# Fitting two helices against a bacterial carboxyl transferase

A lone phenylalanine sits on a loop in this binding site, among alanines, glycines and greasy helical side chains. It belongs to the carboxyl transferase beta subunit of bacterial acetyl-coenzyme A carboxylase, an enzyme of fatty acid synthesis.

Target sequence: MKTLETPVKEKPKSLWNKCPACDQIIYKKDLEENFKICPKCHHYLRMNARERIEMLADKSSGGKLEFSEIDERMISEDPLGFNDPAAAATKNKTSYAAKIISEQKKSGHFDAVVCGEAELSGIKTVLAVMDFDFMGGSMGSVVGEKITRAIERSLKTKEPLIIVSSSGGARMQEGVLSLMQMAKTSAALARHHQAGILSICVLCDPTTGGVTASYATLGDILIAEPKALVAFAGPRVIEQTIRQKLPEGFQQSEFLLQHGMVDCIVERKDLKARITHFLRVFGHKS

Starting minibinder: RRFKDELIRINPKMLELLVKGMMEVNGKLDDDDKEELIEMLFFLLGEYKIKFMDIENVDEDEFLDEFEDEVKTTVEDFLDRKRS

All structures and outcomes here came from a structure prediction model, so real binding may differ. Each candidate was made from the best design so far, called the parent. Binder residues run from 1 to 84, and every three-digit residue number belongs to the target.

## The footprint of the two helices

The first candidate was Ile8→Glu + Glu39→Ala. On binder helix 1, Ile8 lay against the target's Leu189, Ala190, His193 and Leu218. On helix 2, Glu39 touched Ala233 and Val237 and hydrogen-bonded to the Gly234 backbone. The pair was predicted to bind far worse, and the model could not place it reliably. A charge in a greasy patch or the removal of a hydrogen-bonding group could have been responsible.

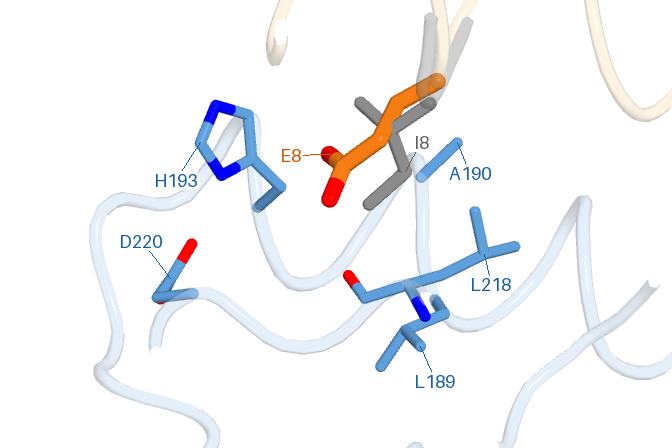
Ile8→Glu near Leu189, Ala190, His193 and Leu218, with the old side chain gray, the new one orange and target residues blue. Throughout, dashed lines are the polar contacts of just the one model drawn; the text follows the consensus of the predictions, so the two can differ.

Met40→Tyr + Phe42→Tyr changed a methionine that grazed Val237 and a ring that contacted Met182, Gly209, Gly210, Ala213 and the loop phenylalanine, Phe232. This candidate was predicted to bind better and became the parent. Tyr42 kept those neighbors and added a hydrogen bond to the Gly210 backbone, while Tyr40 rested on Val237 and bonded to Gln240. Either tyrosine may have helped by combining ring packing with a hydroxyl that found a partner.

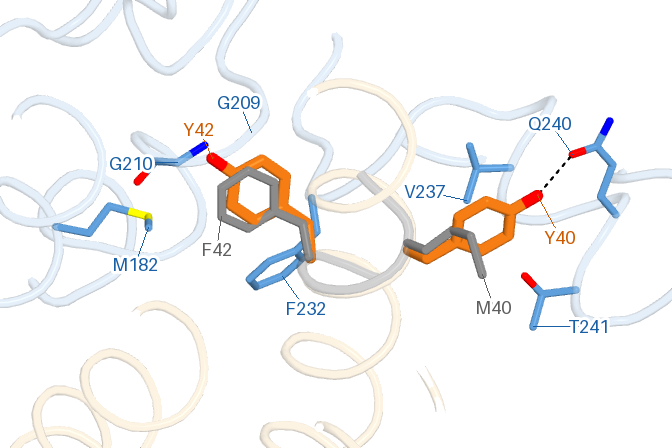
Met40→Tyr + Phe42→Tyr with Met182, Gly210, Phe232, Val237 and Gln240.

Next came Met23→Val + Asp31→Trp. Met23 reached Val176 and Met180, whereas Asp31 had no consistent target partner. The result was a large predicted loss, with no dependable binding arrangement. Valine is shorter and less suited to helices than methionine, but the cause remained unclear.

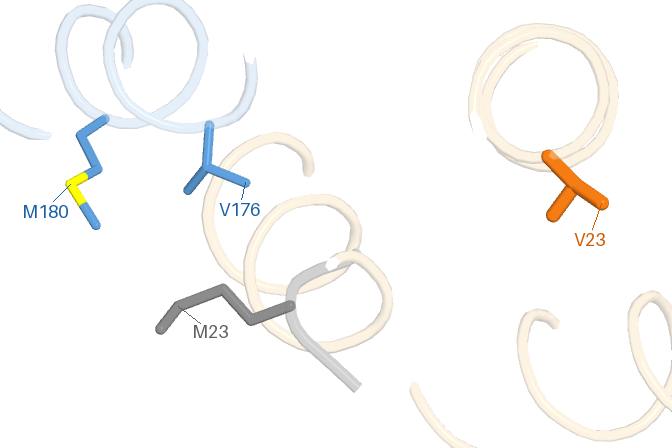
Met23→Val overlaid on the parent's pose, beside Val176 and Met180.

## Helix 1 and the surface from Ser186 to His193

In Pro12→Tyr + Glu36→His, the proline had sat on Ser186 and Ala187, and the glutamate had made no steady contact. The calculation disfavored this candidate. Tyr12 additionally reached Ala183, and His36 touched Val237 and bonded to Thr241, but Ile8, Leu15 and Val19 each lost a contact. The bulky ring may have nudged helix 1 out of place.

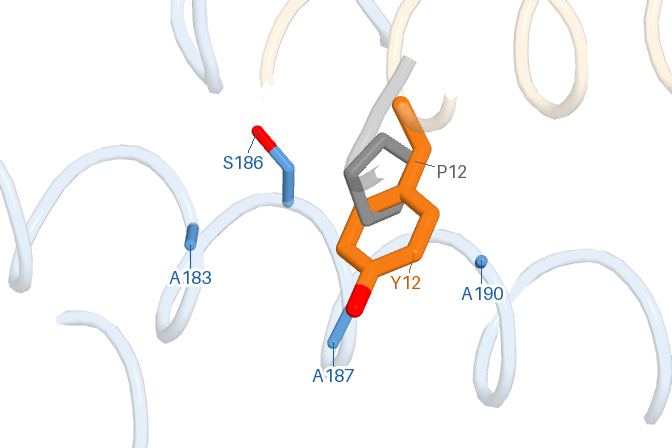
Pro12→Tyr facing Ala183, Ser186, Ala187 and Ala190.

Lys4→Met + Ile8→Ala + Pro12→Ala altered successive turns of helix 1. Lys4 had bonded to the backbone of Gly219 and Asp220, Ile8 had covered the Leu189 patch, and Pro12 had met Ser186 and Ala187. This candidate was expected to be a far stronger binder and was carried forward as the parent.

Met4 took over the packing against His193 and Leu218, Ala8 kept Leu189 and Ala190, and Ala12 kept the proline's partners. Lys49 also gained hydrogen bonds to Thr217. Small, helix-friendly alanines plausibly let the helices fit more snugly, though no single change could be credited.

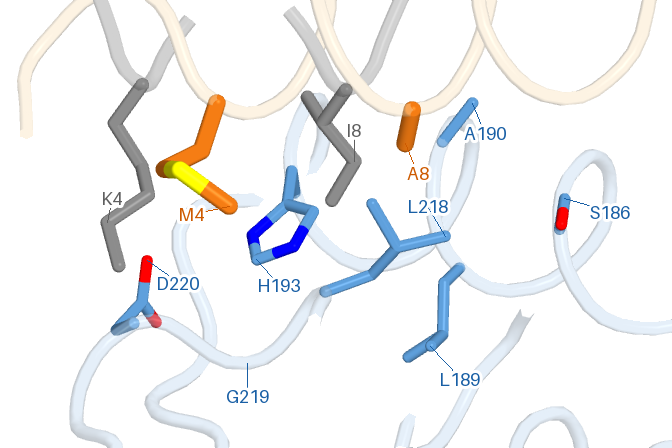
Lys4→Met + Ile8→Ala among Leu189, Ala190, His193, Leu218 and Asp220.

## The Gly234 loop and the Leu189 patch

Asp31→Leu + Glu39→Asp replaced a residue without steady contacts and shortened the acid that reached Gly234 and Val237. It was predicted to be very damaging, and no trustworthy pose emerged. Aspartate's shorter reach might have mattered, but the leucine could not be ruled out.

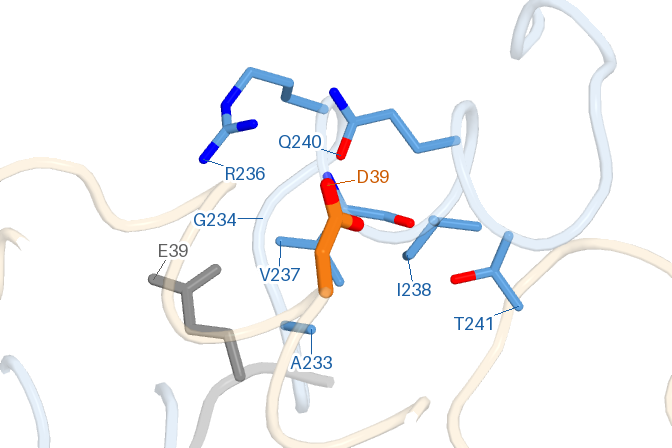
Glu39→Asp overlaid on the parent's pose, near Ala233, Gly234 and Val237.

Ala8→Arg + Glu36→Asp + Leu45→Met followed. Ala8 had faced Leu189 and Ala190, Glu36 had brushed Arg236, and Leu45 had leaned on Ala213 and Phe232. The candidate was predicted to bind much worse. Arg8 left the alanine's partners for His193, Leu218, Gly219 and a salt bridge with Asp220, while Met45 lost Phe232. Met4 lost His193 and Asn11 its bond to Ser186, suggesting that arginine's new interactions came at its neighbors' expense.

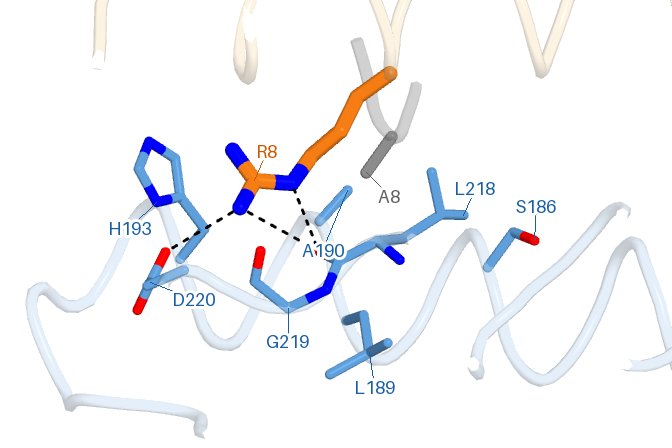
Ala8→Arg with Leu189, Ala190, His193, Leu218, Gly219 and Asp220.

Asp5→Ser + Ala8→Ser + Val19→Met changed the same alanine, an aspartate lying against His193 and Gln194, and a valine touching Leu179. It was expected to be a weaker binder. Both serines formed hydrogen bonds and Met19 added Val176 and Met180, but position 8 lost Leu189 and Tyr42 lost its bond to Gly210. Polar groups must shed water to bind, so the new bonds may not have repaid those losses.

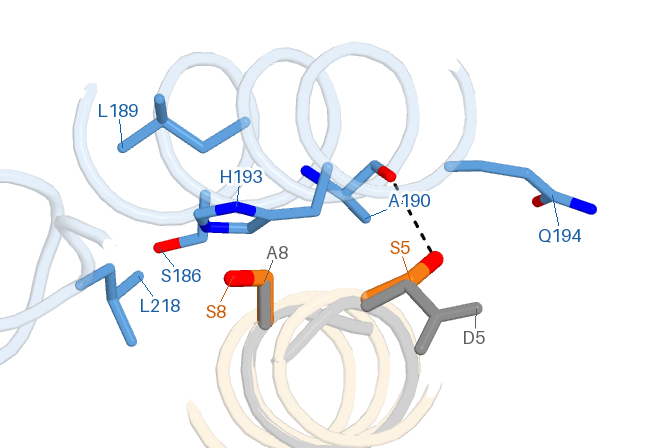
Asp5→Ser + Ala8→Ser beside Leu189, Ala190, His193 and Gln194.

## The center around Gly210 and Ala213

Tyr42→Val + Gly46→Met exchanged the ring spanning Met182, Gly210 and Phe232, along with a glycine that only skimmed Phe232. The outcome was a predicted loss. Met46 did settle against Phe232, but Val42 kept only Ala213 and Phe232, and Leu45 lost both its partners. Valine was probably too short to fill the space beside the target's glycines.

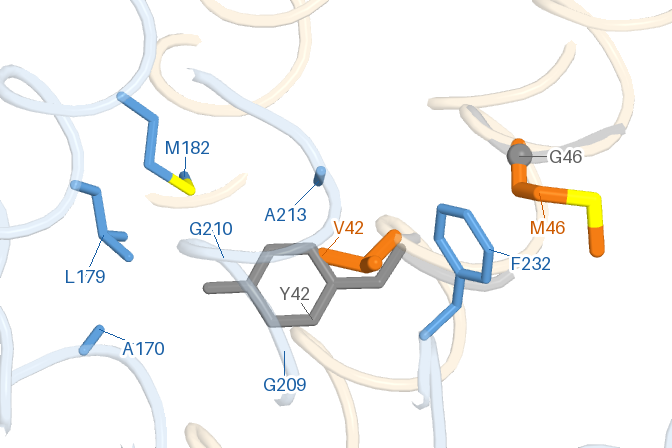
Tyr42→Val + Gly46→Met near Met182, Gly209, Gly210, Ala213 and Phe232.

Another candidate carried Leu15→Tyr + Glu16→Val + Glu39→Asp. Leu15 had nestled among Met182, Ala183, Ala213 and Ser214, Glu16 had grazed Ala183, and Glu39 had held Gly234. The calculation strongly disfavored it. Tyr15 bonded to the Gly210 backbone, while Tyr42 lost that bond and its contacts with Met182 and Ala213. The two rings appeared to compete for one spot. Val16 stayed peripheral, and Asp39 still reached Gly234.

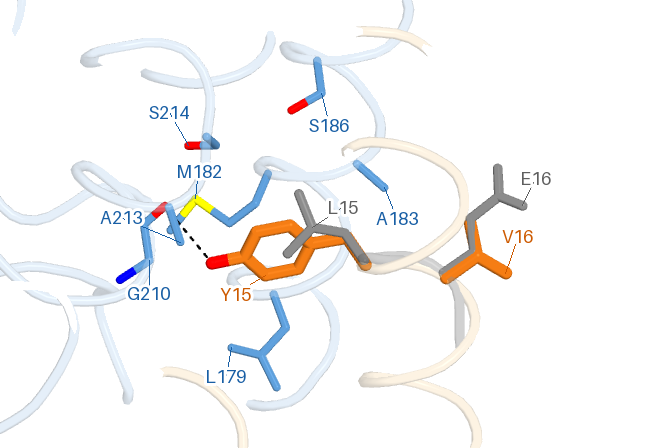
Leu15→Tyr + Glu16→Val with Met182, Ala183, Gly210, Ala213 and Ser214.

## Helix 2 and the stretch from Ala233 to Ile242

Before Arg1→Lys + Ala12→Val + Phe43→Met, the arginine formed a salt bridge with Asp263, the alanine met Ser186 and Ala187, and the ring covered Ile238, Thr241 and Ile242. This combination was predicted to bind worse. Lys1 switched to Asp220, and Met43 touched only Ala233 and Ile238. Val12 kept its partners, but neighboring Asn11 lost its bond to Ser186. Crowding at 12 or reduced coverage at 43 could have contributed.

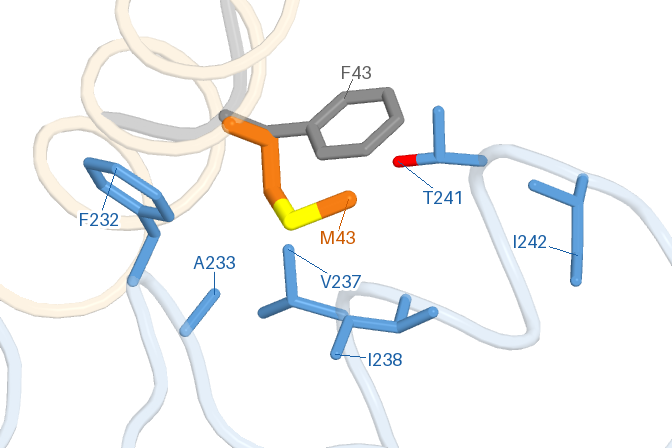
Phe43→Met beside Ala233, Ile238, Thr241 and Ile242.

Met22→Gln + Glu35→Arg + Phe43→His replaced that ring again, plus residues resting on Leu179 and Met172, respectively. The changes were predicted to be tolerated, with no clear difference, and the parent was retained. Gln22 kept Leu179, Arg35 barely reached Met172, and His43 held Ile238 and Thr241 but not Ile242. Histidine's flat ring may have stood in for much of the phenylalanine.

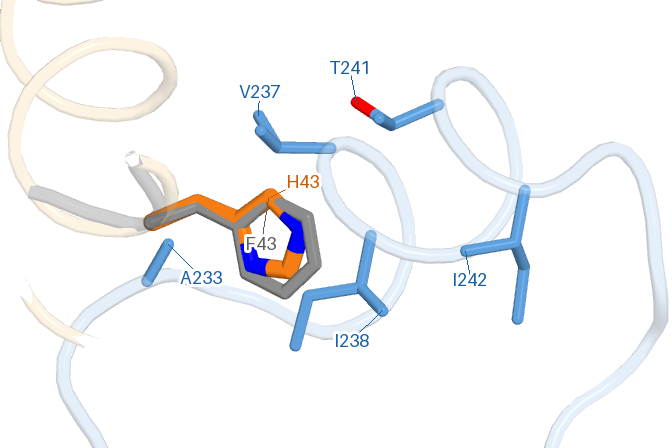
Phe43→His facing Ile238, Thr241 and Ile242.

Leu15→Met + Glu39→Leu revisited the leucine between Met182 and Ser214 and the acid bonded to Gly234. It brought a large predicted loss. Met15 let go of Ala213 and Ser214, and Leu39 touched Val237 but had no side-chain group to bond with Gly234. Both helices probably lost useful anchoring.

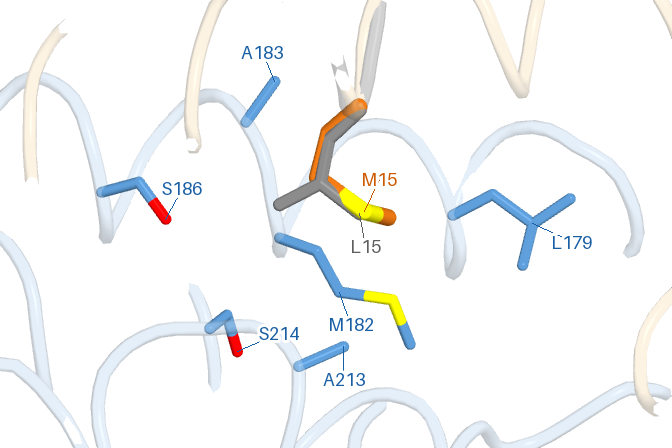
Leu15→Met among Met182, Ala183, Ala213 and Ser214.

In Glu36→Tyr + Lys49→Ser, the glutamate had lightly touched Arg236, and the lysine had bonded to both the backbone and side chain of Thr217. The pair was expected to be a much weaker binder, and its placement was uncertain. Serine probably could not span the distance to Thr217, although the bulky tyrosine might also have interfered.

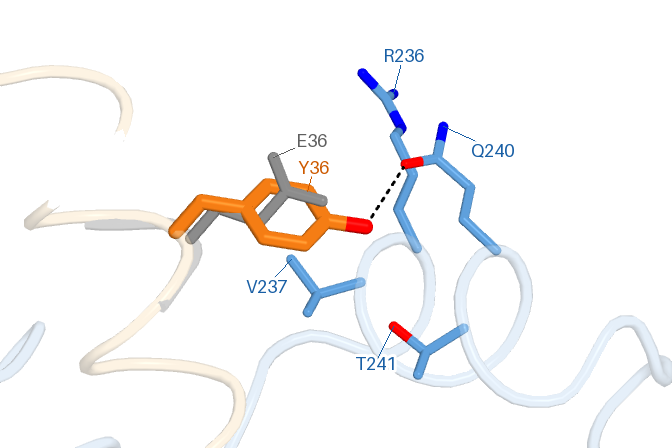
Glu36→Tyr near Arg236, Val237, Gln240 and Thr241.

## Helix 1 opposite Ala183, Ala187 and Ala190

Ala8→Ser + Ala12→Ile changed one alanine on Leu189 and Ala190 and another on Ser186 and Ala187. It was predicted to be highly damaging. Ser8 traded its packing for a hydrogen bond to His193. Ile12 kept its partners, but Met4 lost His193 and Leu218, and Asp5 lost His193. Added bulk and polarity may have loosened this end of the helix.

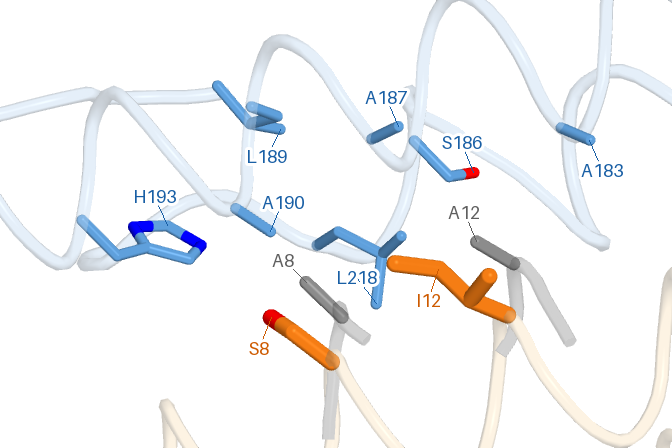
Ala8→Ser + Ala12→Ile with Ser186, Ala187, Leu189, Ala190 and His193.

Ala12→Lys + Leu15→Tyr enlarged the alanine facing Ser186 and Ala187 and the leucine between Met182 and Ser214. This candidate was predicted to bind far worse. Lys12 touched Ala183 in place of Ser186. Tyr15 again bonded to Gly210 while Tyr42 lost that bond and Ala213, supporting the idea of competing rings.

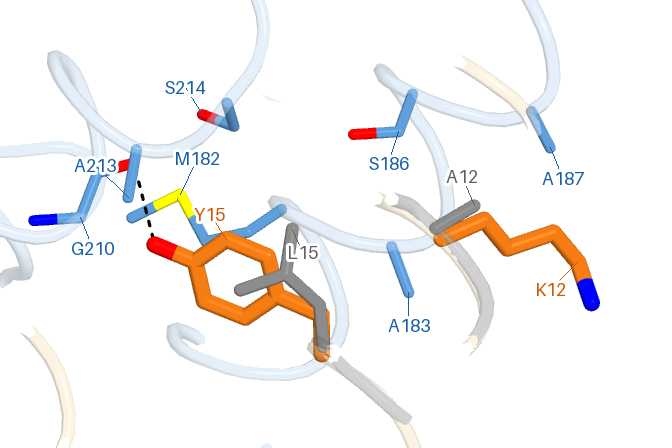
Ala12→Lys + Leu15→Tyr near Ala183, Ser186, Ala187, Gly210 and Ala213.

## The whole interface

The best design carried Lys4→Met + Ile8→Ala + Pro12→Ala + Met40→Tyr + Phe42→Tyr. It was predicted to bind far better than the start, with a confidently modelled interface.

Final sequence: RRFMDELARINAKMLELLVKGMMEVNGKLDDDDKEELIEYLYFLLGEYKIKFMDIENVDEDEFLDEFEDEVKTTVEDFLDRKRS

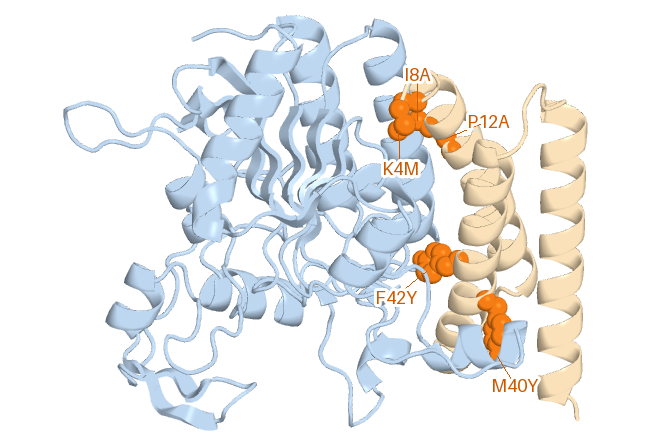
The final complex, with the target pale blue, the binder pale orange and side chains that differ from the start as orange spheres.

On helix 1, the predictions favored methionine at 4 against His193 and Leu218, alanines at 8 and 12 against the target helix, and leucine at 15, with Asn11 bonding to Ser186 and Ala213. On helix 2, they favored Glu39 bonding to Gly234, tyrosines at 40 and 42 reaching Gln240 and Gly210, Leu45 on Phe232, and Lys49 reaching Thr217. A ring suited position 43, where histidine was tolerated.

Because changes always came in groups, these preferences were inferences. The calculations argued against bulky or polar replacements for the two alanines, a tyrosine at 15 competing with Tyr42, a nonpolar residue at 39, and shorter side chains at 39, 42 or 49. They favored new hydrogen bonds mainly where the existing packing survived.